# Changing a minibinder against a DUF6310 domain

The target is a DUF6310 domain-containing protein from Cystobacterineae.

Target sequence: MQRETNPAPERSGSTRGPSAPLATEHRRPECDPVPVPHRGGDDAHNQCADRFPPNRYPGKDVLVHGKRIDALHVGKRVLWEIKTDPFDTYSDFLQEQVAGNQVEELQSERTTATACGYDFVVGVSSAAHQAVLLALEPNLGLVVTGCKR

Starting binder sequence: QALALAGFSPREEPQVRQFLRYYLRALALARRRVPPSDLEIAISALLNFFLRRFNRRFGVNLSRAEFRALVRRYARSSGSSSSSRRRRRRRR

Predicted structure:
Amino acid sequence: MQRETNPAPERSGSTRGPSAPLATEHRRPECDPVPVPHRGGDDAHNQCADRFPPNRYPGKDVLVHGKRIDALHVGKRVLWEIKTDPFDTYSDFLQEQVAGNQVEELQSERTTATACGYDFVVGVSSAAHQAVLLALEPNLGLVVTGCKR
Amino acid sequence: QALALAGFSPREEPQVRQFLRYYLRALALARRRVPPSDLEIAISALLNFFLRRFNRRFGVNLSRAEFRALVRRYARSSGSSSSSRRRRRRRR
């Protein structure tokens, strides 16, 4: 039940320190998350990005390997991109343009995130948006947040 | 075959079949990954999205009903196409 339970002593657990080379795990500083203030989003977007995952750094995006991602999940290696488009109100033409551009952006972000050892999840405001993005890129992790503008 | 009867030329049929296959895959994905309470919304959105792309790509003006009928014909022809279809044999 508690995560504070002492794990059984792993052979490496008590003998790790003096002989274990730890430097390789710390040789990817470009993958360290760097919190930066939210940019480009309005208040509705930023509130969703902070509340829904929830965001480890409220009020902040994270830079990971040069990519600005909306949130880092509290306590997990999951990067979140939040889309608050009222997609179901868009014309069919606008839906096509928006979804196509978003898939390109999201694929680039997912590639960077997974290369750095993060899972990548996209939050969208409606099932219409979810279904269209999923159809265009089946490998995206998509959830409906219910956040509205 | 069934798509030729829908007014598409033999040159167009491979592209039309590919498009309809992607649409059916999108429906299947939605049924697996979209919560059941949202599924009607998701399916309606997919129909609208793919219908508009279909009409524009192939220079046609199908209605929603006509597109659904075309999809059903494709699904039937895929199950009964000229390719060898192994029939399940019952053994006594």

Nothing here has been measured: all structures and effects on binding are computed predictions.

Variant 1. The starting binder is the first template. Its L29, in helix 1, rests against target L134 and P138, and its F50, in helix 2, against target A135. Does L29K/F50A send binding up, down or leave it flat? Result: Down, and steeply, in the prediction. No reliable bound arrangement emerges. Putting a charge on a nonpolar patch and removing an aromatic ring could each be responsible.

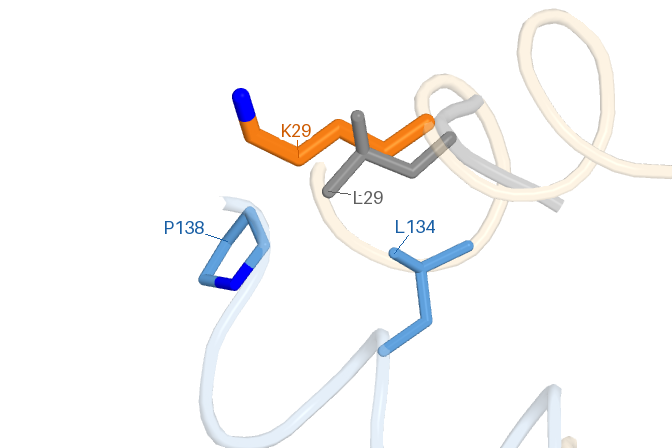
L29K beside target L134 and P138, with the old side chain gray, the new one orange and target residues blue. The close-ups each come from a single predicted structure, whose polar contacts are dashed; the text counts only contacts that most of the models share.

Variant 2. With the same leucine and phenylalanine replaced differently, is complex formation favoured or disfavoured by L29M/F50H? Result: Strongly disfavoured, the model predicts. Again the binder cannot be placed with confidence. Methionine is nonpolar but more flexible than leucine, and histidine is more polar than phenylalanine, so either may fit poorly.

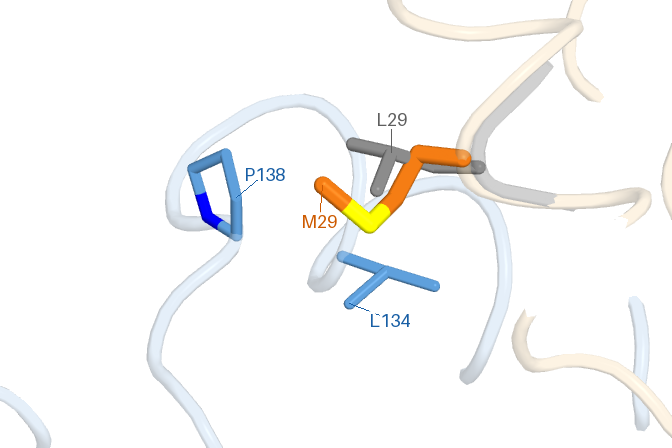
L29M with target L134 and P138.

Variant 3. Binder R33, in helix 1, touches target L134 and hydrogen-bonds to the backbone of P138 and L140. Binder R53, in helix 2, lies against target E96 in a salt bridge. Does R33V/R53F disrupt association? Result: Yes, predicted association is severely disrupted. V33 still touches L134 and F53 touches E96, but neither side chain can make the polar bonds, whose loss probably explains the drop.

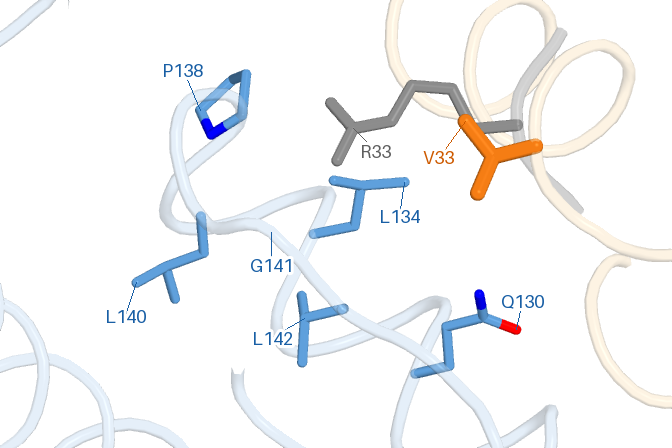
R33V with target residues including L134, P138 and L140.

Variant 4. Binder F49, in helix 2, sits against target E96, V132 and L136, while binder L29 covers L134 and P138. Is L29E/F49K tolerated without loss of affinity? Result: No, much of the predicted affinity is lost. The model finds no dependable docking. Both changes bring charge to largely nonpolar surfaces, a likely cost even with target E96 near the lysine.

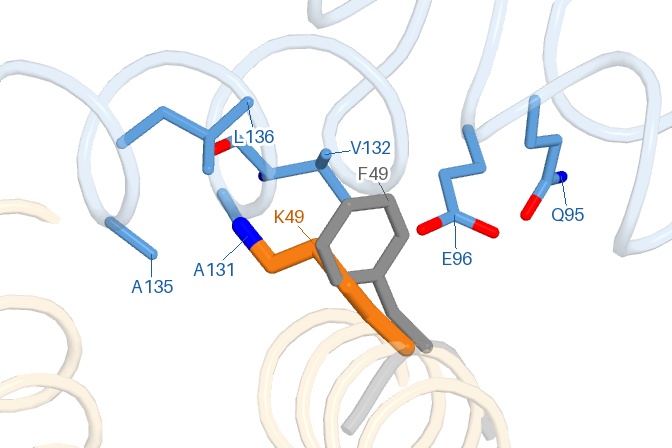
F49K, laid onto the template's pose, with target residues including E96, V132 and L136.

Variant 5. Binder F49 and R53 both meet target E96, and F49 also reaches V132 and L136. Is the chemically conservative F49L/R53K an upgrade over the template? Result: No, it is a large predicted downgrade. K53 keeps the salt bridge, but L49 no longer reaches L136. Binder N48 gains contact with target D92, while binder R33 loses its hydrogen bond to P138. Leucine may be too small here, though the lysine could share the blame.

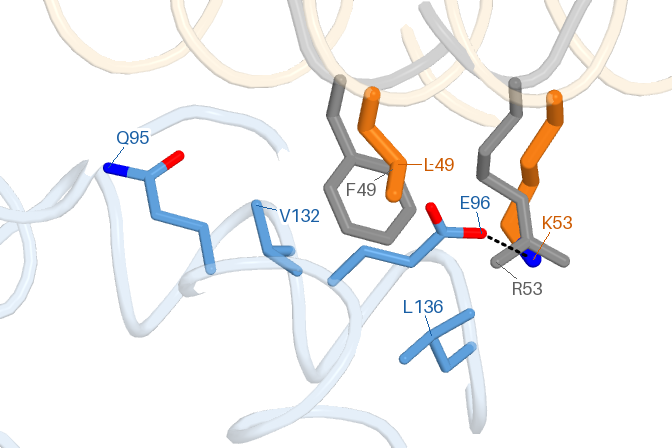
F49L/R53K with target Q95, E96, V132 and L136.

Variant 6. Binder R25, in helix 1, has no lasting target contact, and binder L46, in helix 2, lies on target A131. Does R25I/L46F make the binder stick better? Result: No, modelled binding is far worse. No trustworthy complex is obtained. A phenyl ring may crowd the target helix at A131, but an effect of R25I cannot be excluded.

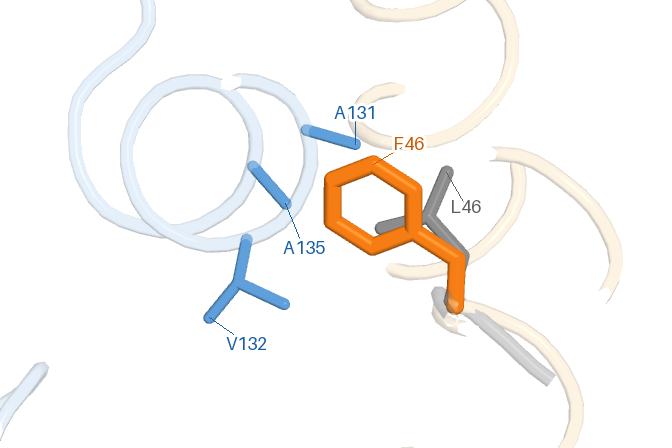
L46F, laid onto the template's pose, with target A131, V132 and A135.

Variant 7. Binder A6 is in a loop with no steady target contact. Binder R52, in helix 2, touches target D92 and F93 and forms a salt bridge with E96. Up, down or flat: how does A6P/R52A affect binding? Result: Up, by prediction, and this variant becomes the template. P6 stays off the target, A52 touches only D92, and binder F49 gains contact with target Q95. The salt bridge at 52 appears dispensable, perhaps because binder R53 and R56 already pair with E96. A smaller side chain may let the helix settle better, although the proline could also contribute.

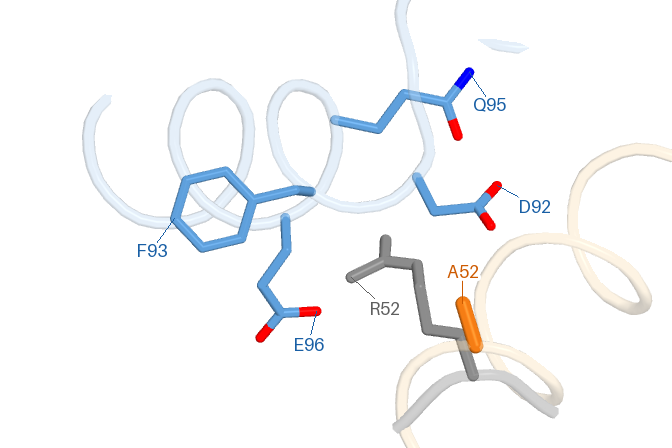
R52A with target D92, F93, Q95 and E96.

Variant 8. In the new template, binder A52 touches target D92, and L29 still meets L134 and P138. Does L29V/A52M favour or disfavour complex formation? Result: Formation is predicted to be heavily disfavoured. The shorter V29 loses P138. M52 reaches target D92, F93 and E96, much as arginine did, and binder F49 loses Q95. Lost reach at 29 and renewed bulk at 52 are both plausible causes.

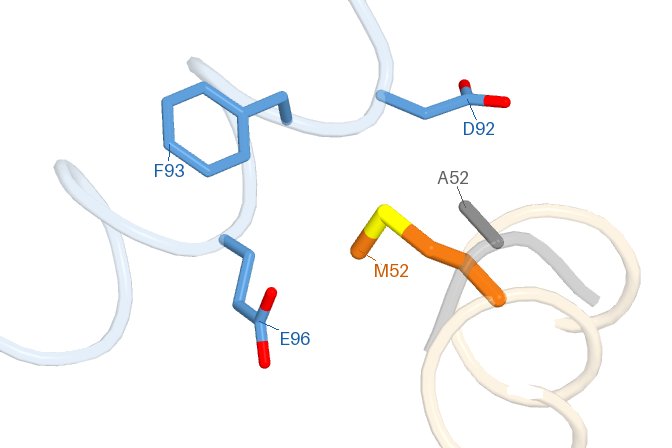
A52M with target D92, F93 and E96.

Variant 9. In helix 2 of the template, I41 rests on target A127 and R53 pairs with target E96. Is association disrupted by I41Y/R53K? Result: Yes, computed association is weaker. Y41 touches A127 and A128 and hydrogen-bonds to target D88, while K53 retains the salt bridge, so the contacts do not explain the decline. R53K also appears in variant 5, which casts suspicion on lysine without isolating it.

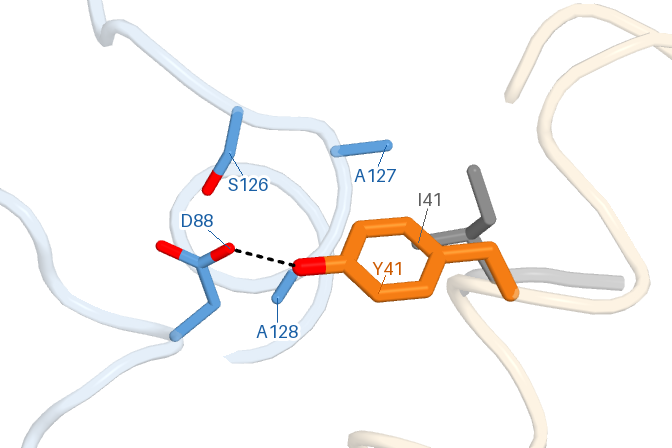
I41Y with target D88, S126, A127 and A128.

Variant 10. Starting again from binder I41 on target A127 and R53 on target E96, is I41W/R53S tolerated? Result: No, predicted affinity falls sharply. W41 leaves A127 for target D88 and S126, and S53 offers E96 a hydrogen bond in place of the salt bridge. The large ring may not fit where isoleucine does, and losing the charge pair probably hurts.

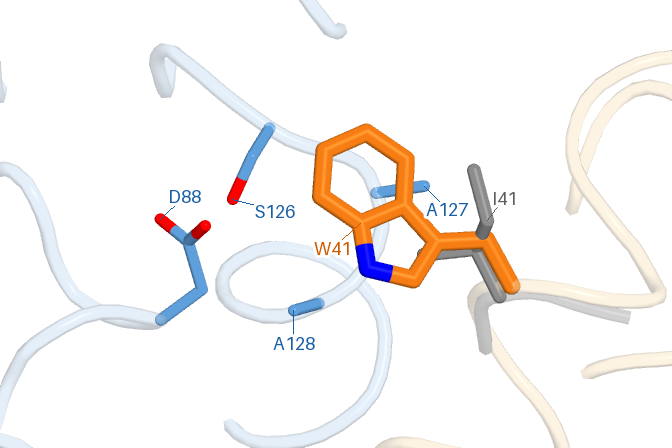
I41W with target D88, S126, A127 and A128.

Variant 11. Binder L47 and N48, both in helix 2, make no consistent target contact in the template. Is L47H/N48R an upgrade? Result: Yes, it is a predicted upgrade and becomes the template, keeping A6P/R52A. R48 hydrogen-bonds to the backbone of target D88 and Y90 and forms a salt bridge with D92. Binder I41, F49 and R56 also gain packing against target A128, A99 and E96, respectively. Arginine's length and positive charge suit this acidic stretch, making it the likelier cause. H47 stays off the target, but the changes are never tested apart.

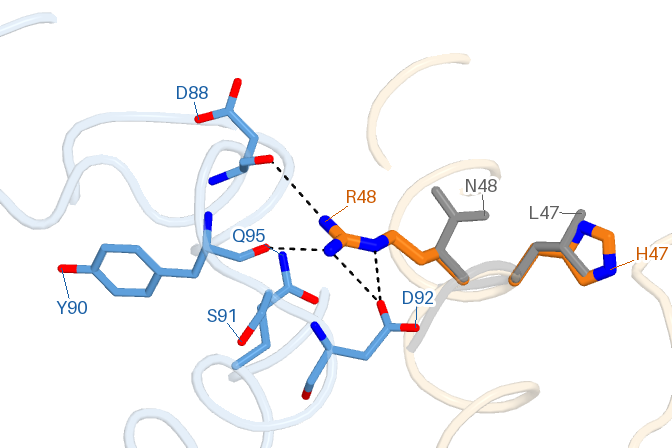
L47H/N48R with target residues including D88, Y90 and D92.

Variant 12. Binder L29 lies against target L134 and P138, whereas binder I43, in helix 2, has no regular target contact. Would L29I/I43L help the binder hold on? Result: No, predicted binding stays roughly where it was, and the template stands. L43 remains out of contact. I29 keeps both L134 and P138, suggesting that isoleucine has the reach valine lacks.

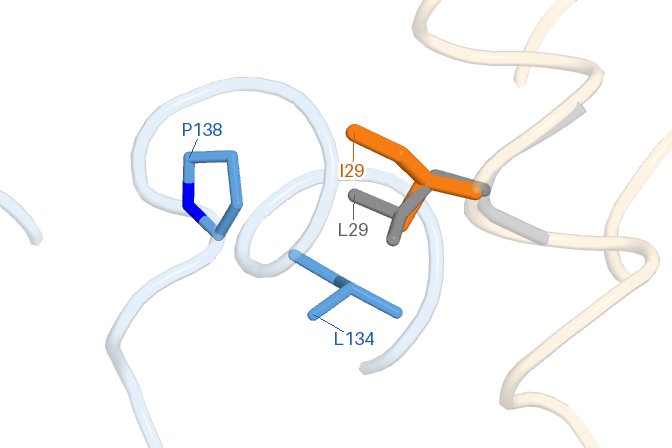
L29I with target L134 and P138.

Variant 13. Binder L24, in helix 1, does not engage the target, and binder D38, in helix 2, touches target A127. Does binding go up, down or stay flat with L24I/D38N? Result: About flat in the model, so neither change is kept. I24 makes no steady contact, and the similarly sized N38 still touches A127, a contact that seems not to need a charge.

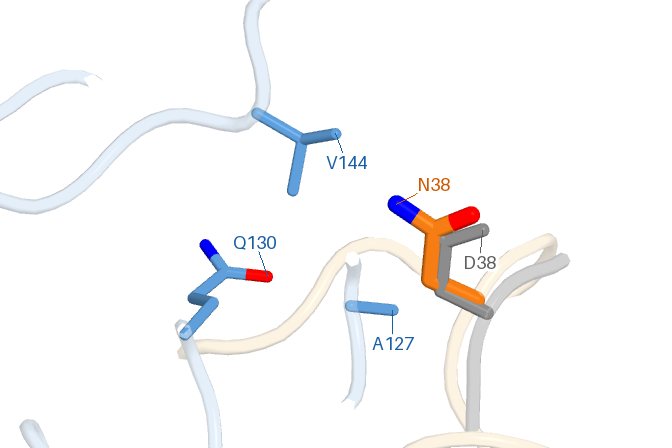
D38N with target A127, Q130 and V144.

Variant 14. Binder E13, in helix 1, has no stable target partner, while L29 has L134 and P138. Is complex formation favoured or disfavoured by E13R/L29I? Result: Neither; predicted formation is essentially unaffected, and the template stays. I29 again preserves both contacts. R13 finds no partner, which probably explains why reversing its charge matters little.

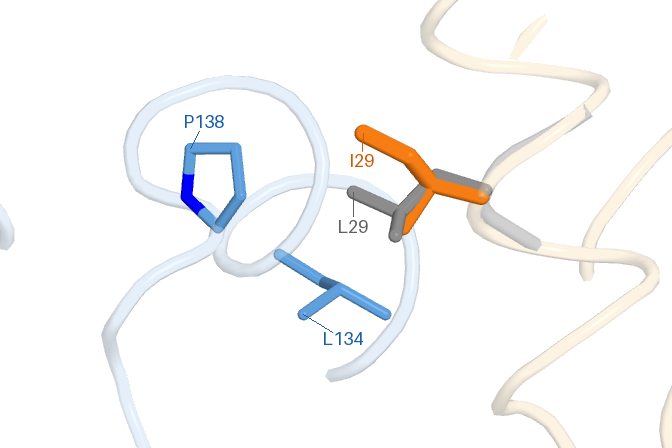
L29I beside target L134 and P138.

Variant 15. Binder R86 and R89 lie in the arginine-rich tail, without persistent target contacts. Does R86D/R89L disrupt association? Result: No, modelled association is about the same, and the changes are not carried forward. Neither new residue engages the target, so these tail charges appear to contribute little.

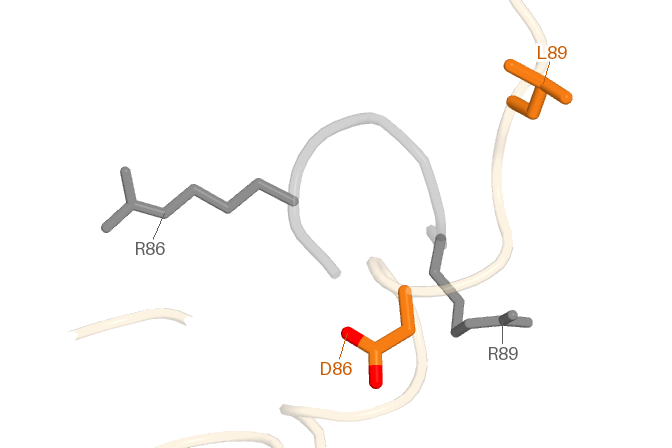
R86D/R89L, with the template laid onto the variant's pose and no target residue close enough to draw.

Variant 16. Binder D38 touches target A127, and binder R90 is a tail residue with no steady contact. Is D38N/R90D tolerated without loss of affinity? Result: Yes, with predicted affinity nearly unchanged, so the template remains. N38 again keeps A127 and D90 stays off the target, consistent with neither charge being important.

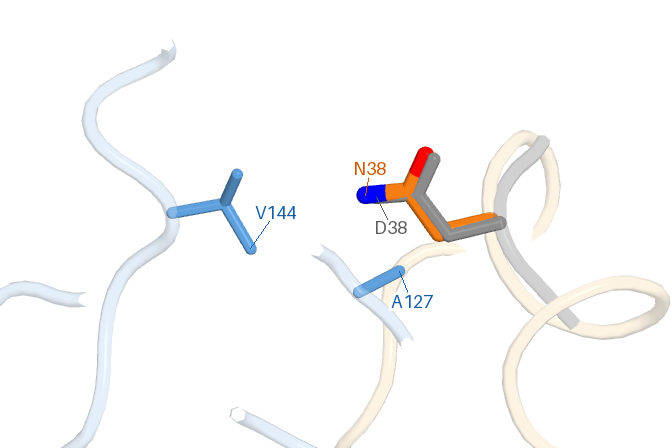
D38N with target A127 and V144.

Variant 17. Neither binder S37, in helix 2, nor binder R88, in the tail, holds a contact with the target. Is S37D/R88A an upgrade over the template? Result: No, it is a predicted sideways move and is not adopted. D37 and A88 also lack target partners, the likely reason so little changes.

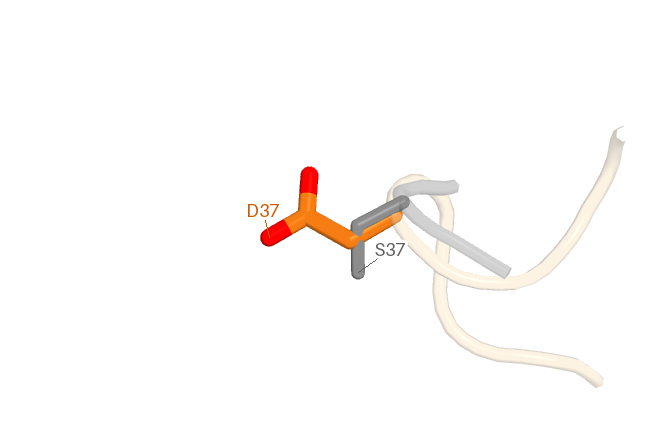
S37D, with no target residue close enough to draw.

The best design is variant 11, which carries A6P/L47H/N48R/R52A. It is predicted to bind far better than the starting binder, and its interface is modelled with confidence.

Final binder sequence: QALALPGFSPREEPQVRQFLRYYLRALALARRRVPPSDLEIAISALHRFFLARFNRRFGVNLSRAEFRALVRRYARSSGSSSSSRRRRRRRR

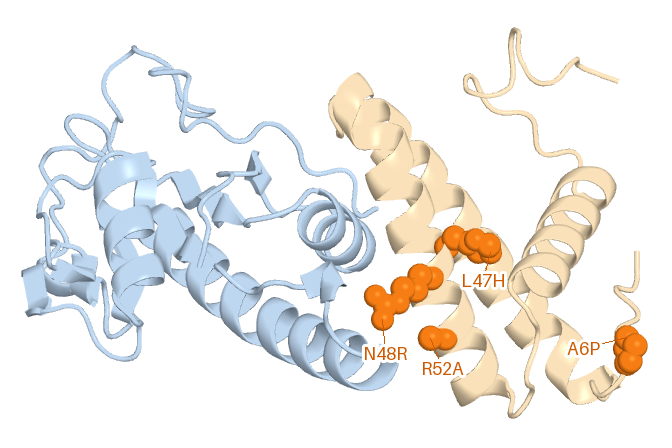
The final complex, with the target pale blue, the binder pale orange and the side chains that differ from the start as orange spheres.

The changes come in pairs, so preferences at single positions are inferences. Against the target's nonpolar stretch from A127 to P138, the predictions favour closely fitting hydrophobic side chains. Binder position 29 takes leucine or isoleucine against L134 and P138. Binder I41 and A45 cover the A127–A128 end, L46 meets A131 and V132, and F50 and A26 meet A135, whose backbone also hydrogen-bonds to binder Y22. A full-sized phenylalanine at binder 49 reaches target Q95, E96, A99, V132 and L136.

Around that core, the predictions favour well-placed arginines: binder R33 for the backbone of target P138 and L140, R48 for D92 and the backbone of D88 and Y90, and R53 and R56 for E96. Binder 52 does best in designs with a small alanine. Aspartate and asparagine serve about equally at 38, and the tail changes tried make little difference.

The predictions argue against charge at binder 29 or 49, shorter side chains at 29, 49 or 50, large rings at 41 or 46, renewed bulk at 52, and replacing arginine at 33 or 53. Methionine at 29 and histidine at 50 are also suspect. Added contacts alone are a poor guide, since several variants gain some and still lose predicted affinity.